# Study guide: what strengthens a minibinder against a bacterial monooxygenase?

The target is a monooxygenase from Cellvibrionaceae, and the binder is a 64-residue minibinder.

Target sequence: MSELQGNNIVSAKLIWGEEAEIISEVMMDKVPGLVVEDNESYLSLTVDGKDLEFDMNEIAEEMGHAYSVGKFLAVLTTYKGDIDVGDDSVSIRVFNPEKETV

Starting binder sequence: SIETVFIELSNGERYRLEYDKFTRRLGIYIFVRGRWRKIAAAGPYDSLTRDEMIRIFEDIILNN

Folding the sequences together gives this model.
Amino acid sequence: MSELQGNNIVSAKLIWGEEAEIISEVMMDKVPGLVVEDNESYLSLTVDGKDLEFDMNEIAEEMGHAYSVGKFLAVLTTYKGDIDVGDDSVSIRVFNPEKETV
Amino acid sequence: SIETVFIELSNGERYRLEYDKFTRRLGIYIFVRGRWRKIAAAGPYDSLTRDEMIRIFEDIILNN
Repeated sequence: MSELQGNNIVSAKLIWGEEAEIISEVMMDKVPGLVVEDNESYLSLTVDGKDLEFDMNEIAEEMGHAYSVGKFLAVLTTYKGDIDVGDDSVSIRVFNPEKETV
Repeated sequence: SIETVFIELSNGERYRLEYDKFTRRLGIYIFVRGRWRKIAAAGPYDSLTRDEMIRIFEDIILNN
């Protein structure tokens, strides 16, 4: 099991609700291979070997109202990856220490 | 205050877990090429024991 997970996994867990559902739909259209799992308390977004870039403007368009990085970070309960918080985006990038051996 | 746990895996990877009681967030850092790099976070948690911090680390890093 653990050997199959790999160090290339990027993941985010969003508080269950309308925001998380809209965000997951935006990301499913954008990221081939994204797996979305609905758990009791959160939606889990997972992908192998790809970055997750959450664009607040794309999300706002689907919500029909303004949406900020601050509001996104409040919904993002858990993540794995190298996070980069910008003015209008949050990116969680692949980080694999095994590939850092060079 | 910050509660800290250090973990070394059998493969030599070294991790540092930090639970900040003020922010109520757990941060997970790996030691790579002389630096600690933050590679995960979770929360909020109203409280965490050291055993709970380790369990969360296992769930995110080892069982993810």

The binder sits on two stretches of the target: the strand from Thr77 to Asp82, and the tail from Phe95 to Glu100. In the starting design, binder strand 4 runs alongside the target strand, with Ile39, Ala41 and Gly43 pairing backbone to backbone with Gly81, Tyr79 and Thr77. Binder Arg37 forms a salt bridge with target Asp82, binder Ile30 and Val32 cover target Phe95, and binder Ile60 and Ile61 rest against target Lys80. The site mixes greasy patches with charges of both signs.

Everything here, structures and outcomes alike, is computed from models; nothing has been measured, so read each effect on binding as a prediction. Each round starts from the best design so far.

## Round 1: Val32→Ile/Asn63→Lys

Does the Val32→Ile/Asn63→Lys variant gain or lose affinity for the target compared with the starting design?

It is predicted to lose affinity, so the starting design stays. On strand 3, Val32 touches target Phe95 and Glu100; Ile32 keeps Phe95 but trades Glu100 for Pro97. Residue 63, in the loop near the binder's end, has no steady contact either way. The contacts don't show which substitution is responsible.

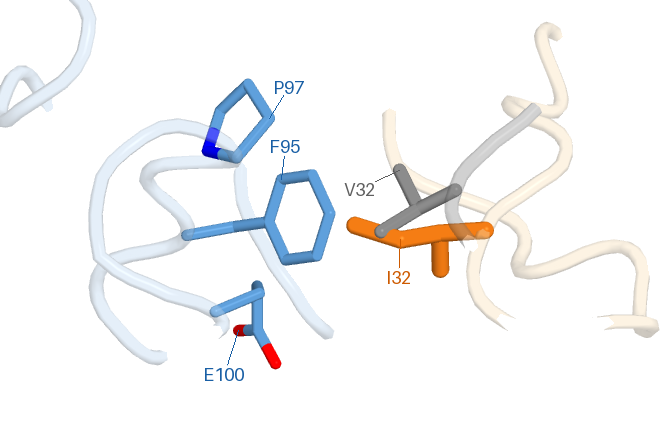
Close-up of Val32→Ile near target Phe95, Pro97 and Glu100, with the old side chain gray, the new one orange and the target's residues blue. Here and below, any dashes link polar atoms that lie close in one sampled model; the discussion ignores those that don't recur across predictions.

## Round 2: Arg37→Ala/Ala41→Leu

Would you be able to tell whether Arg37→Ala/Ala41→Leu damages the interface between binder and target?

Yes, binding likely suffers, and by a large margin in the prediction; the starting design is kept. Before the change, Arg37 pairs with target Asp82 and lies on Phe95, while Ala41 sits against Tyr79. Afterwards the model finds no reliable placement for the binder. Alanine cannot replace arginine's charge, which may be part of the problem, but leucine's extra bulk arrives at the same time.

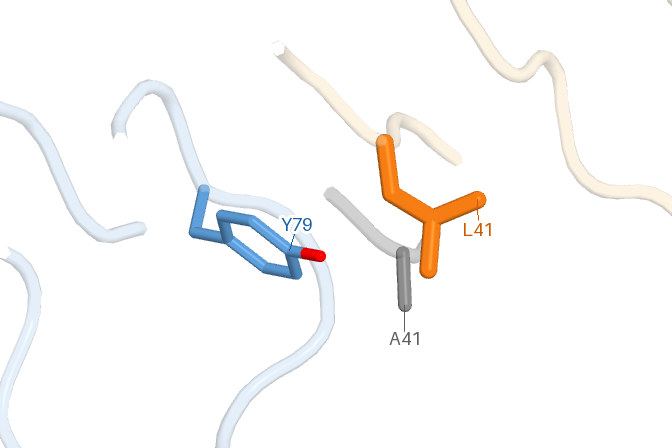
Close-up of Ala41→Leu near target Tyr79.

## Round 3: Arg14→Gln/Ile39→Phe

Quick question: does Arg14→Gln/Ile39→Phe make the binder bind the target better?

Yes, predicted binding goes up, and this becomes the best design so far. Residue 14 has no steady contact before or after. On strand 4, Phe39 keeps its backbone bond to target Gly81 and its packing on Phe95, and adds Lys80. The binder also shifts: Arg37 gains a hydrogen bond to the backbone of Asn96, while Ile30 leaves Pro97. The larger greasy surface of phenylalanine may help, though the two substitutions are not separated.

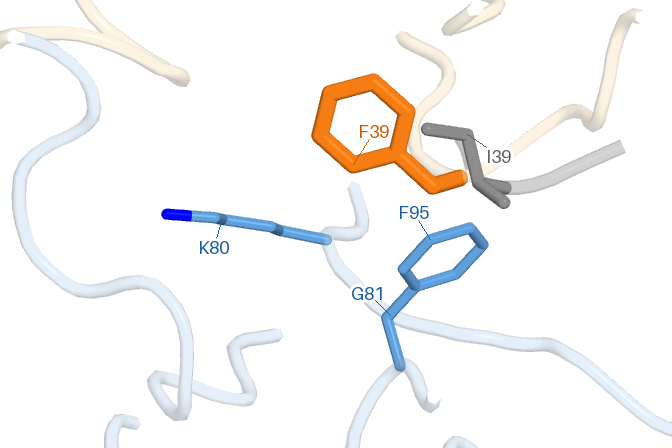
Close-up of Ile39→Phe near target Lys80, Gly81 and Phe95.

## Round 4: Leu9→Lys/Ala41→Gly

Does Leu9→Lys/Ala41→Gly leave the binder's affinity intact?

No, affinity is predicted to increase, and the pair is carried forward. Leu9 only grazes target Glu3, and Lys9 makes no steady contact. Gly41 gives up side-chain packing on Tyr79 but keeps the backbone bond. Elsewhere, Glu13 gains a hydrogen bond and packing at Ser2, and Ile61 reaches Glu3; Phe39 loses Lys80 and Ala42 loses Thr78. Ala41's methyl group is small, so perhaps little is lost with it. Credit belongs to the pair.

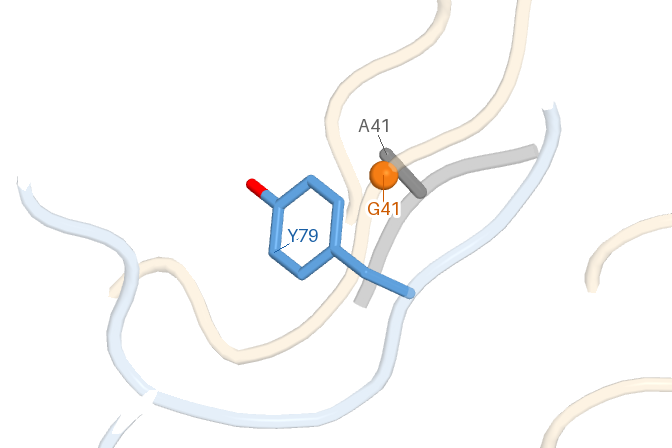
Close-up of Ala41→Gly near target Tyr79.

## Round 5: Lys38→Ser/Ile60→Lys

In what direction, if any, would Lys38→Ser/Ile60→Lys move binding to the target?

Sharply downward, according to the prediction, so the best design so far is unchanged. Both original residues make only light contact: Lys38 with target Tyr79, Gly81 and Phe95, and Ile60, on the helix, with Thr78. The variant has no dependable modelled position. Putting a charge in place of greasy Ile60, close to target Lys80, could plausibly hurt, but the pair hides each share.

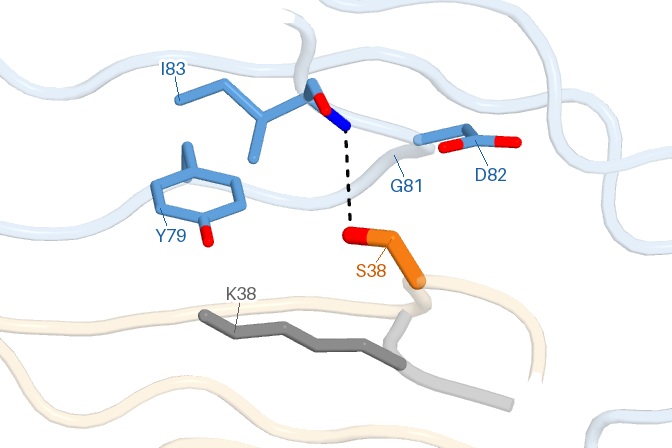
Close-up of Lys38→Ser near target Tyr79, Gly81, Asp82 and Ile83.

## Round 6: Ile61→Met

What does Ile61→Met do to the binding of the binder?

It leaves predicted binding about unchanged, and Ile61 is retained. This helix residue packs on target Glu3, and so does methionine. The two side chains are both greasy and similar in size, which probably explains why the swap matters so little.

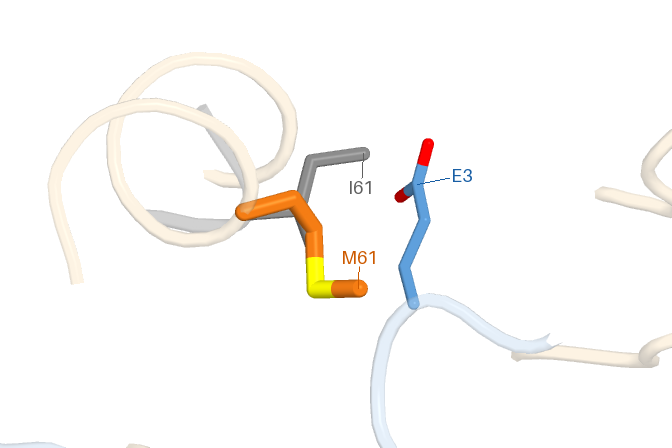
Close-up of Ile61→Met near target Glu3.

## Round 7: Glu13→Asp/Arg33→Gln

Does the Glu13→Asp/Arg33→Gln variant gain or lose affinity compared with the best design so far?

Neither; affinity is predicted to hold, and the variant is not adopted. Asp13 keeps the charge but is shorter, and it trades the bond to target Ser2 for light touches on Ser2, Glu3 and Leu4. Gln33, in a loop, still packs on Glu98 but loses Arg33's salt bridges with Glu98 and Glu100. Ile61 also leaves Glu3. The contacts lost would suggest a penalty, and they don't explain why none appears.

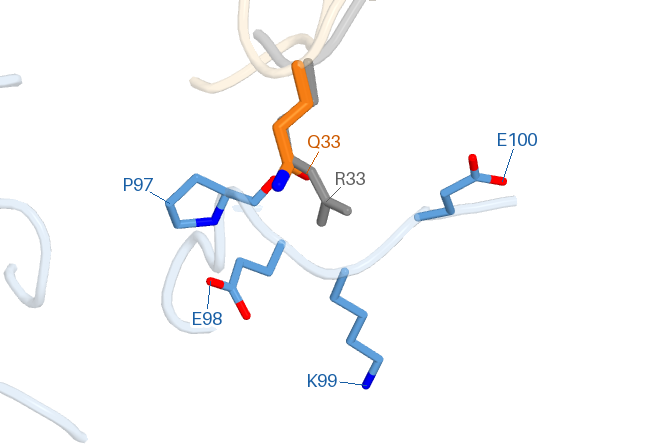
Close-up of Arg33→Gln near target Pro97, Glu98, Lys99 and Glu100.

## Round 8: Glu13→Pro/Arg33→His

Would Glu13→Pro/Arg33→His damage the interface between binder and target?

No, binding likely holds at about the same predicted level, and the best design so far stays. Pro13 gives up target Ser2 and packs on Met1 instead. His33 swaps the salt bridges for a hydrogen bond to Glu98 and still packs there. New contacts may be making up for old ones, at least when these two substitutions come together.

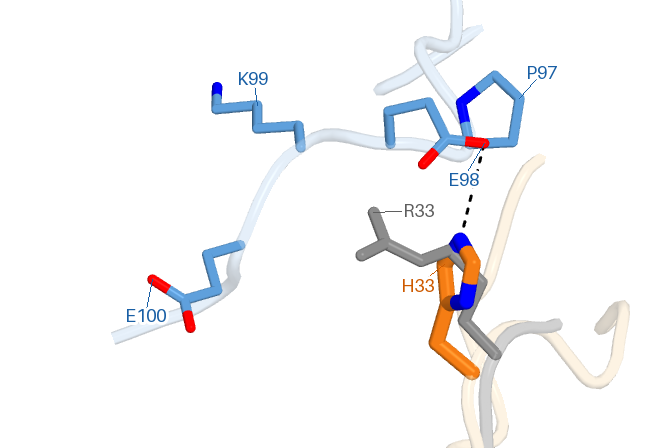
Close-up of Arg33→His near target Pro97, Glu98, Lys99 and Glu100.

## Round 9: Glu13→Lys/Arg37→Tyr

Quick question: does Glu13→Lys/Arg37→Tyr make the binder bind better?

No, it is predicted to bind far worse, and it is set aside. Lys13 loses target Ser2 and only brushes Leu4 and Gln5. Tyr37 still packs on Phe95, adds Glu100 and bonds to the backbone of Thr101, but it loses Asp82 and the Asn96 backbone. Arg33 also lets go of Glu98. Tyrosine has no positive charge to offer Asp82, a likely part of the cost, although Lys13 may share the blame.

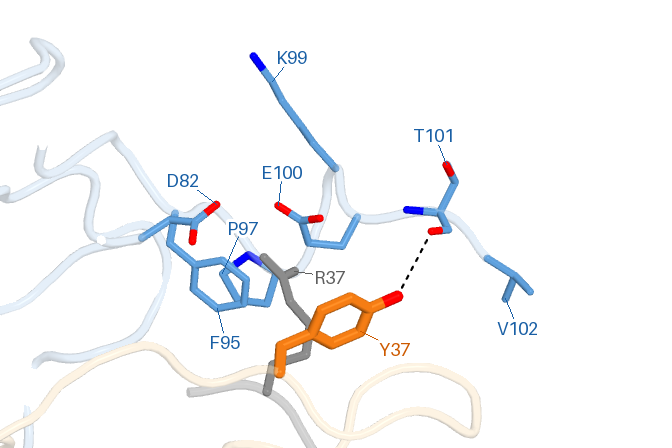
Close-up of Arg37→Tyr near target Asp82, Phe95, Pro97, Lys99, Glu100, Thr101 and Val102.

## Round 10: Arg35→Gly/Arg37→Ala

Does Arg35→Gly/Arg37→Ala leave the binder's affinity intact?

No, predicted affinity drops steeply, and both arginines remain. Arg35 makes only light contact with target Thr101, and Gly35 makes none that lasts. Ala37 keeps its packing on Phe95 but loses the salt bridge with Asp82 and the bond to the Asn96 backbone; Arg33 also loses Glu98. Removing two positive charges from a site with several acidic residues probably hurts, but the split between them is unknown.

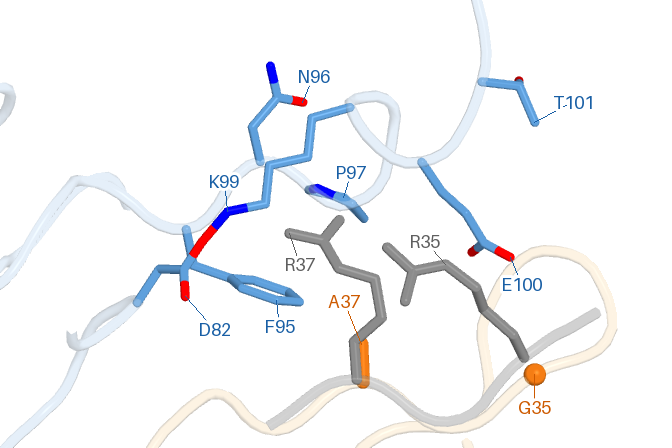
Close-up of Arg37→Ala and Arg35→Gly near target Asp82, Phe95, Asn96, Pro97, Lys99, Glu100 and Thr101.

## Round 11: Arg35→Phe/Ala40→Glu

In what direction, if any, would Arg35→Phe/Ala40→Glu move binding?

Downward, and a long way in the prediction, so neither substitution is carried forward. Arg35 lightly meets target Thr101, and Ala40 lightly meets Tyr79, Lys80 and Gly81. The variant cannot be placed with any assurance. Such slight original contacts don't account for so large a fall.

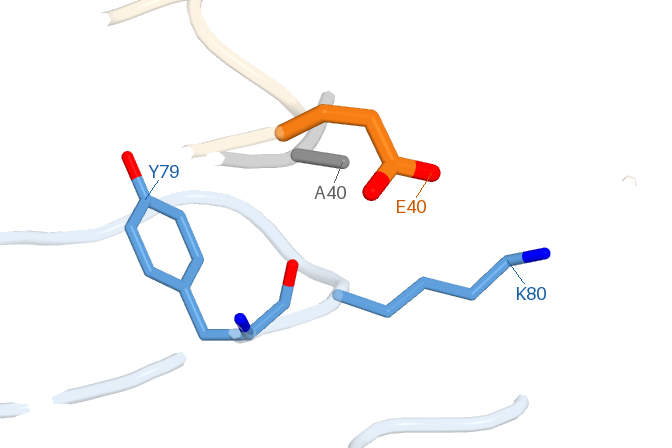
Close-up of Ala40→Glu near target Tyr79 and Lys80.

## Round 12: Gly41→Ile

What does Gly41→Ile do to the binding of the binder?

It impairs predicted binding severely, and Gly41 stays. Gly41 meets target Tyr79 through a backbone bond alone; with Ile41, the model no longer settles on a trustworthy arrangement. This substitution stands alone, so the loss is its own. Bulk is the likely culprit, since the small alanine of the starting design was workable here.

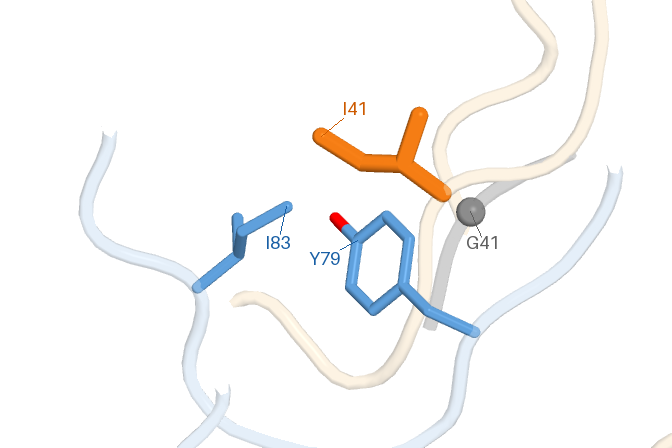
Close-up of Gly41→Ile near target Tyr79 and Ile83, with the variant laid onto the earlier design's pose.

## Round 13: Arg33→Asn

Does the Arg33→Asn variant gain or lose affinity compared with the best design so far?

It is predicted to gain affinity, and it becomes the best design so far. Arg33 packs on target Glu98 and pairs with Glu98 and Glu100; Asn33 drops all that for a hydrogen bond to the backbone of Pro97. Near the binder's end, Asn63 now bonds to Lys80, and the backbone of Asn64 bonds to target Lys13. A compact polar side chain seems to suit this spot, though the lost salt bridges make the gain surprising.

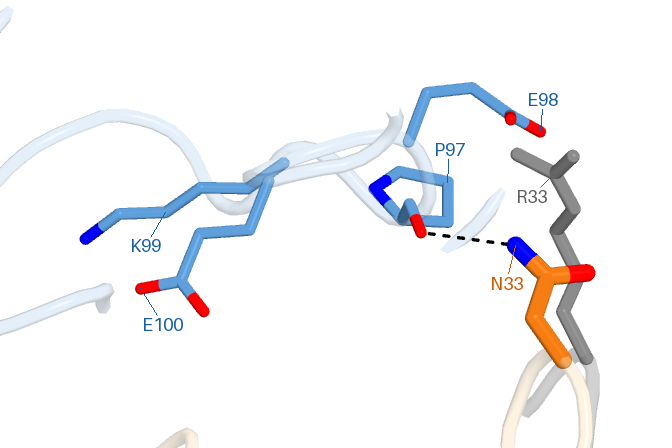
Close-up of Arg33→Asn near target Pro97, Glu98, Lys99 and Glu100.

## Round 14: Glu13→Thr/Phe39→Ile

Would Glu13→Thr/Phe39→Ile damage the interface?

Yes, binding likely suffers, with a large predicted loss, and the variant is dropped. Thr13 has no steady contact, so the bond to target Ser2 goes. Ile39 keeps Gly81 and Phe95 but loses Leu4. Arg37 gains a salt bridge with Glu100 while losing the Asn96 backbone, and Asn33 exchanges Pro97 for the Glu100 backbone. Threonine lacks glutamate's charge, which may matter, but the pair leaves this open.

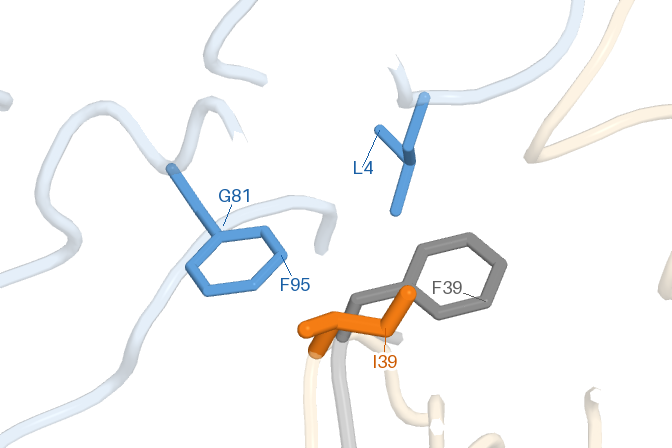
Close-up of Phe39→Ile near target Leu4, Gly81 and Phe95.

## Round 15: Phe39→Leu

Quick question: does Phe39→Leu make the binder bind better?

Yes, predicted binding goes up, and Leu39 is carried forward. It keeps the backbone bond to target Gly81 and the packing on Phe95, and exchanges Leu4 for Glu3 and Lys80. Lys9 now bonds to the backbone of Met1, and Glu13 reaches Glu3; the bonds from Asn63 and Asn64 disappear. Leucine is greasy but smaller than phenylalanine, which may let neighbouring residues settle better.

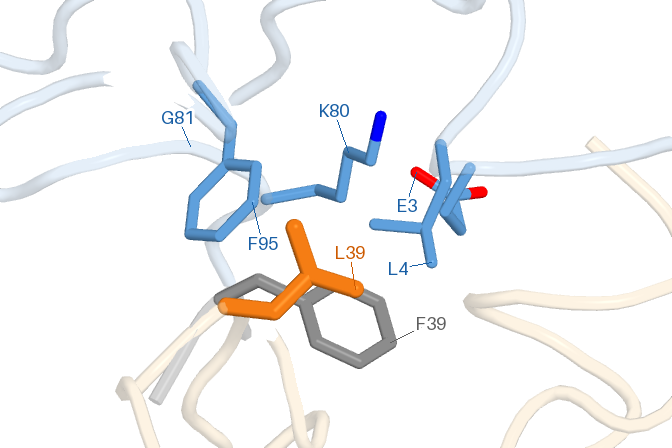
Close-up of Phe39→Leu near target Glu3, Leu4, Lys80, Gly81 and Phe95.

## Round 16: Glu13→His

Does Glu13→His leave the binder's affinity intact?

No, predicted affinity falls heavily, and Glu13 is kept. Glu13 now bonds to target Ser2 and to the backbones of Glu3 and Leu4, and packs on all three. His13 merely brushes Glu98, the binder shifts, and Lys9 loses Met1. Histidine lacks glutamate's full negative charge, a plausible cause in this design. Pro13 held up earlier beside His33, so the demand may depend on the surroundings.

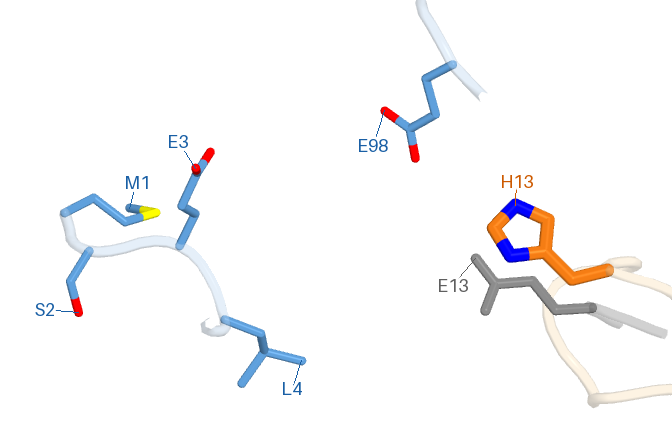
Close-up of Glu13→His near target Met1, Ser2, Glu3, Leu4 and Glu98.

## Round 17: Ala42→Gly

In what direction, if any, would Ala42→Gly move binding?

No clear direction; predicted binding stays about where it is, and Ala42 remains. Both residues touch target Thr77 and Thr78 only lightly. The difference is one small methyl group, so a negligible effect is reasonable.

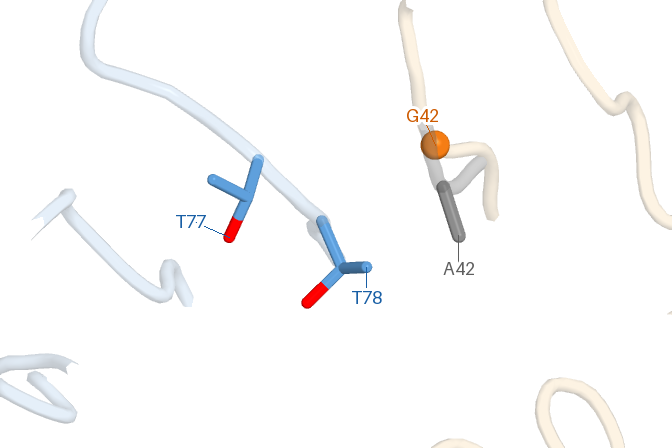
Close-up of Ala42→Gly near target Thr77 and Thr78.

## Round 18: Asn64→Val

What does Asn64→Val do to the binding of the binder?

It impairs predicted binding, and Asn64 stays. This last residue lightly touches target Glu3, Asn7, Ile9 and Lys80; Val64 has no steady contact. Lys9 loses the Met1 backbone and Glu13 loses Ser2, while Ala42 gains Thr78. Valine cannot offer asparagine's polar side chain, which may be why it fits this polar edge less well.

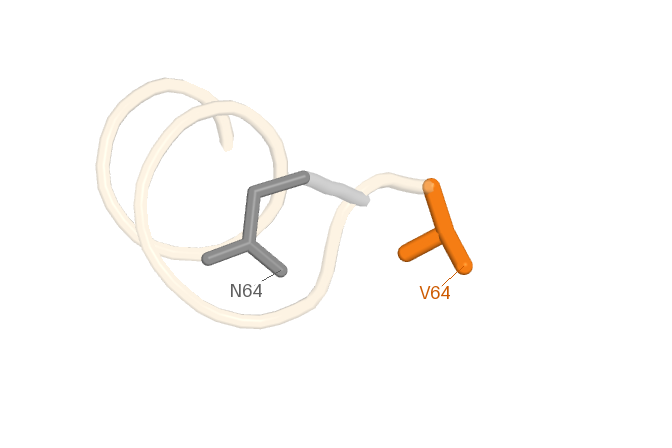
Close-up of Asn64→Val, with the old binder laid onto the new pose and no target residue close enough to be drawn.

## The overall best design

The best design overall is the one from Round 15. It carries Lys9, Gln14, Asn33, Leu39 and Gly41, and is predicted to bind far better than the starting design.

Final binder sequence: SIETVFIEKSNGEQYRLEYDKFTRRLGIYIFVNGRWRKLAGAGPYDSLTRDEMIRIFEDIILNN

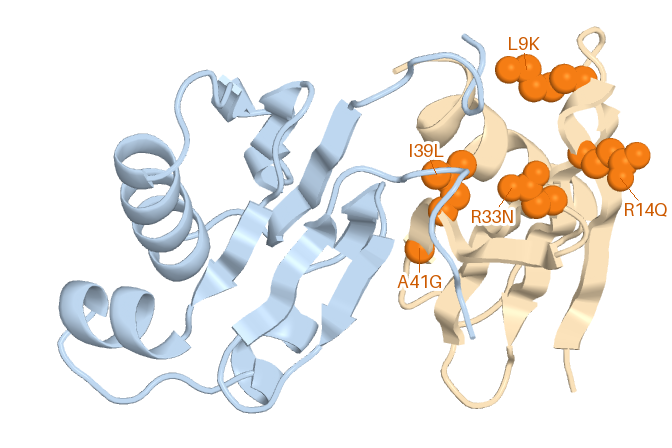
The whole final complex, with the target pale blue, the binder pale orange and the side chains that differ from the start shown as orange spheres.

## What this target wants from a binder

The predictions favor a strand that pairs with the target's Thr77–Gly81 edge through residues 39, 41 and 43. Position 41 should stay small: glycine and alanine are workable, while isoleucine alone is very costly. Position 39 wants a greasy side chain over target Phe95, with leucine preferred to phenylalanine.

Arg37 looks valuable for its charge against target Asp82. Every replacement tried is far worse, though always alongside another substitution. Arg35 is also best left alone, with the same doubt. At position 33, compact, polar asparagine is favored over arginine.

Around the target's first residues, the final design favors an acidic Glu13, with Lys9 close by. Histidine at 13 is harmful by itself; lysine and threonine appear only in failing pairs, and aspartate and proline only in neutral ones, in an earlier design. Asn64 is better polar than greasy.

On the helix, position 61 accepts either isoleucine or methionine, and a charge at 60 is a risk not yet tested alone. Above all, the predictions advise against bulk at 41 and against giving up the charges at 37 and 13.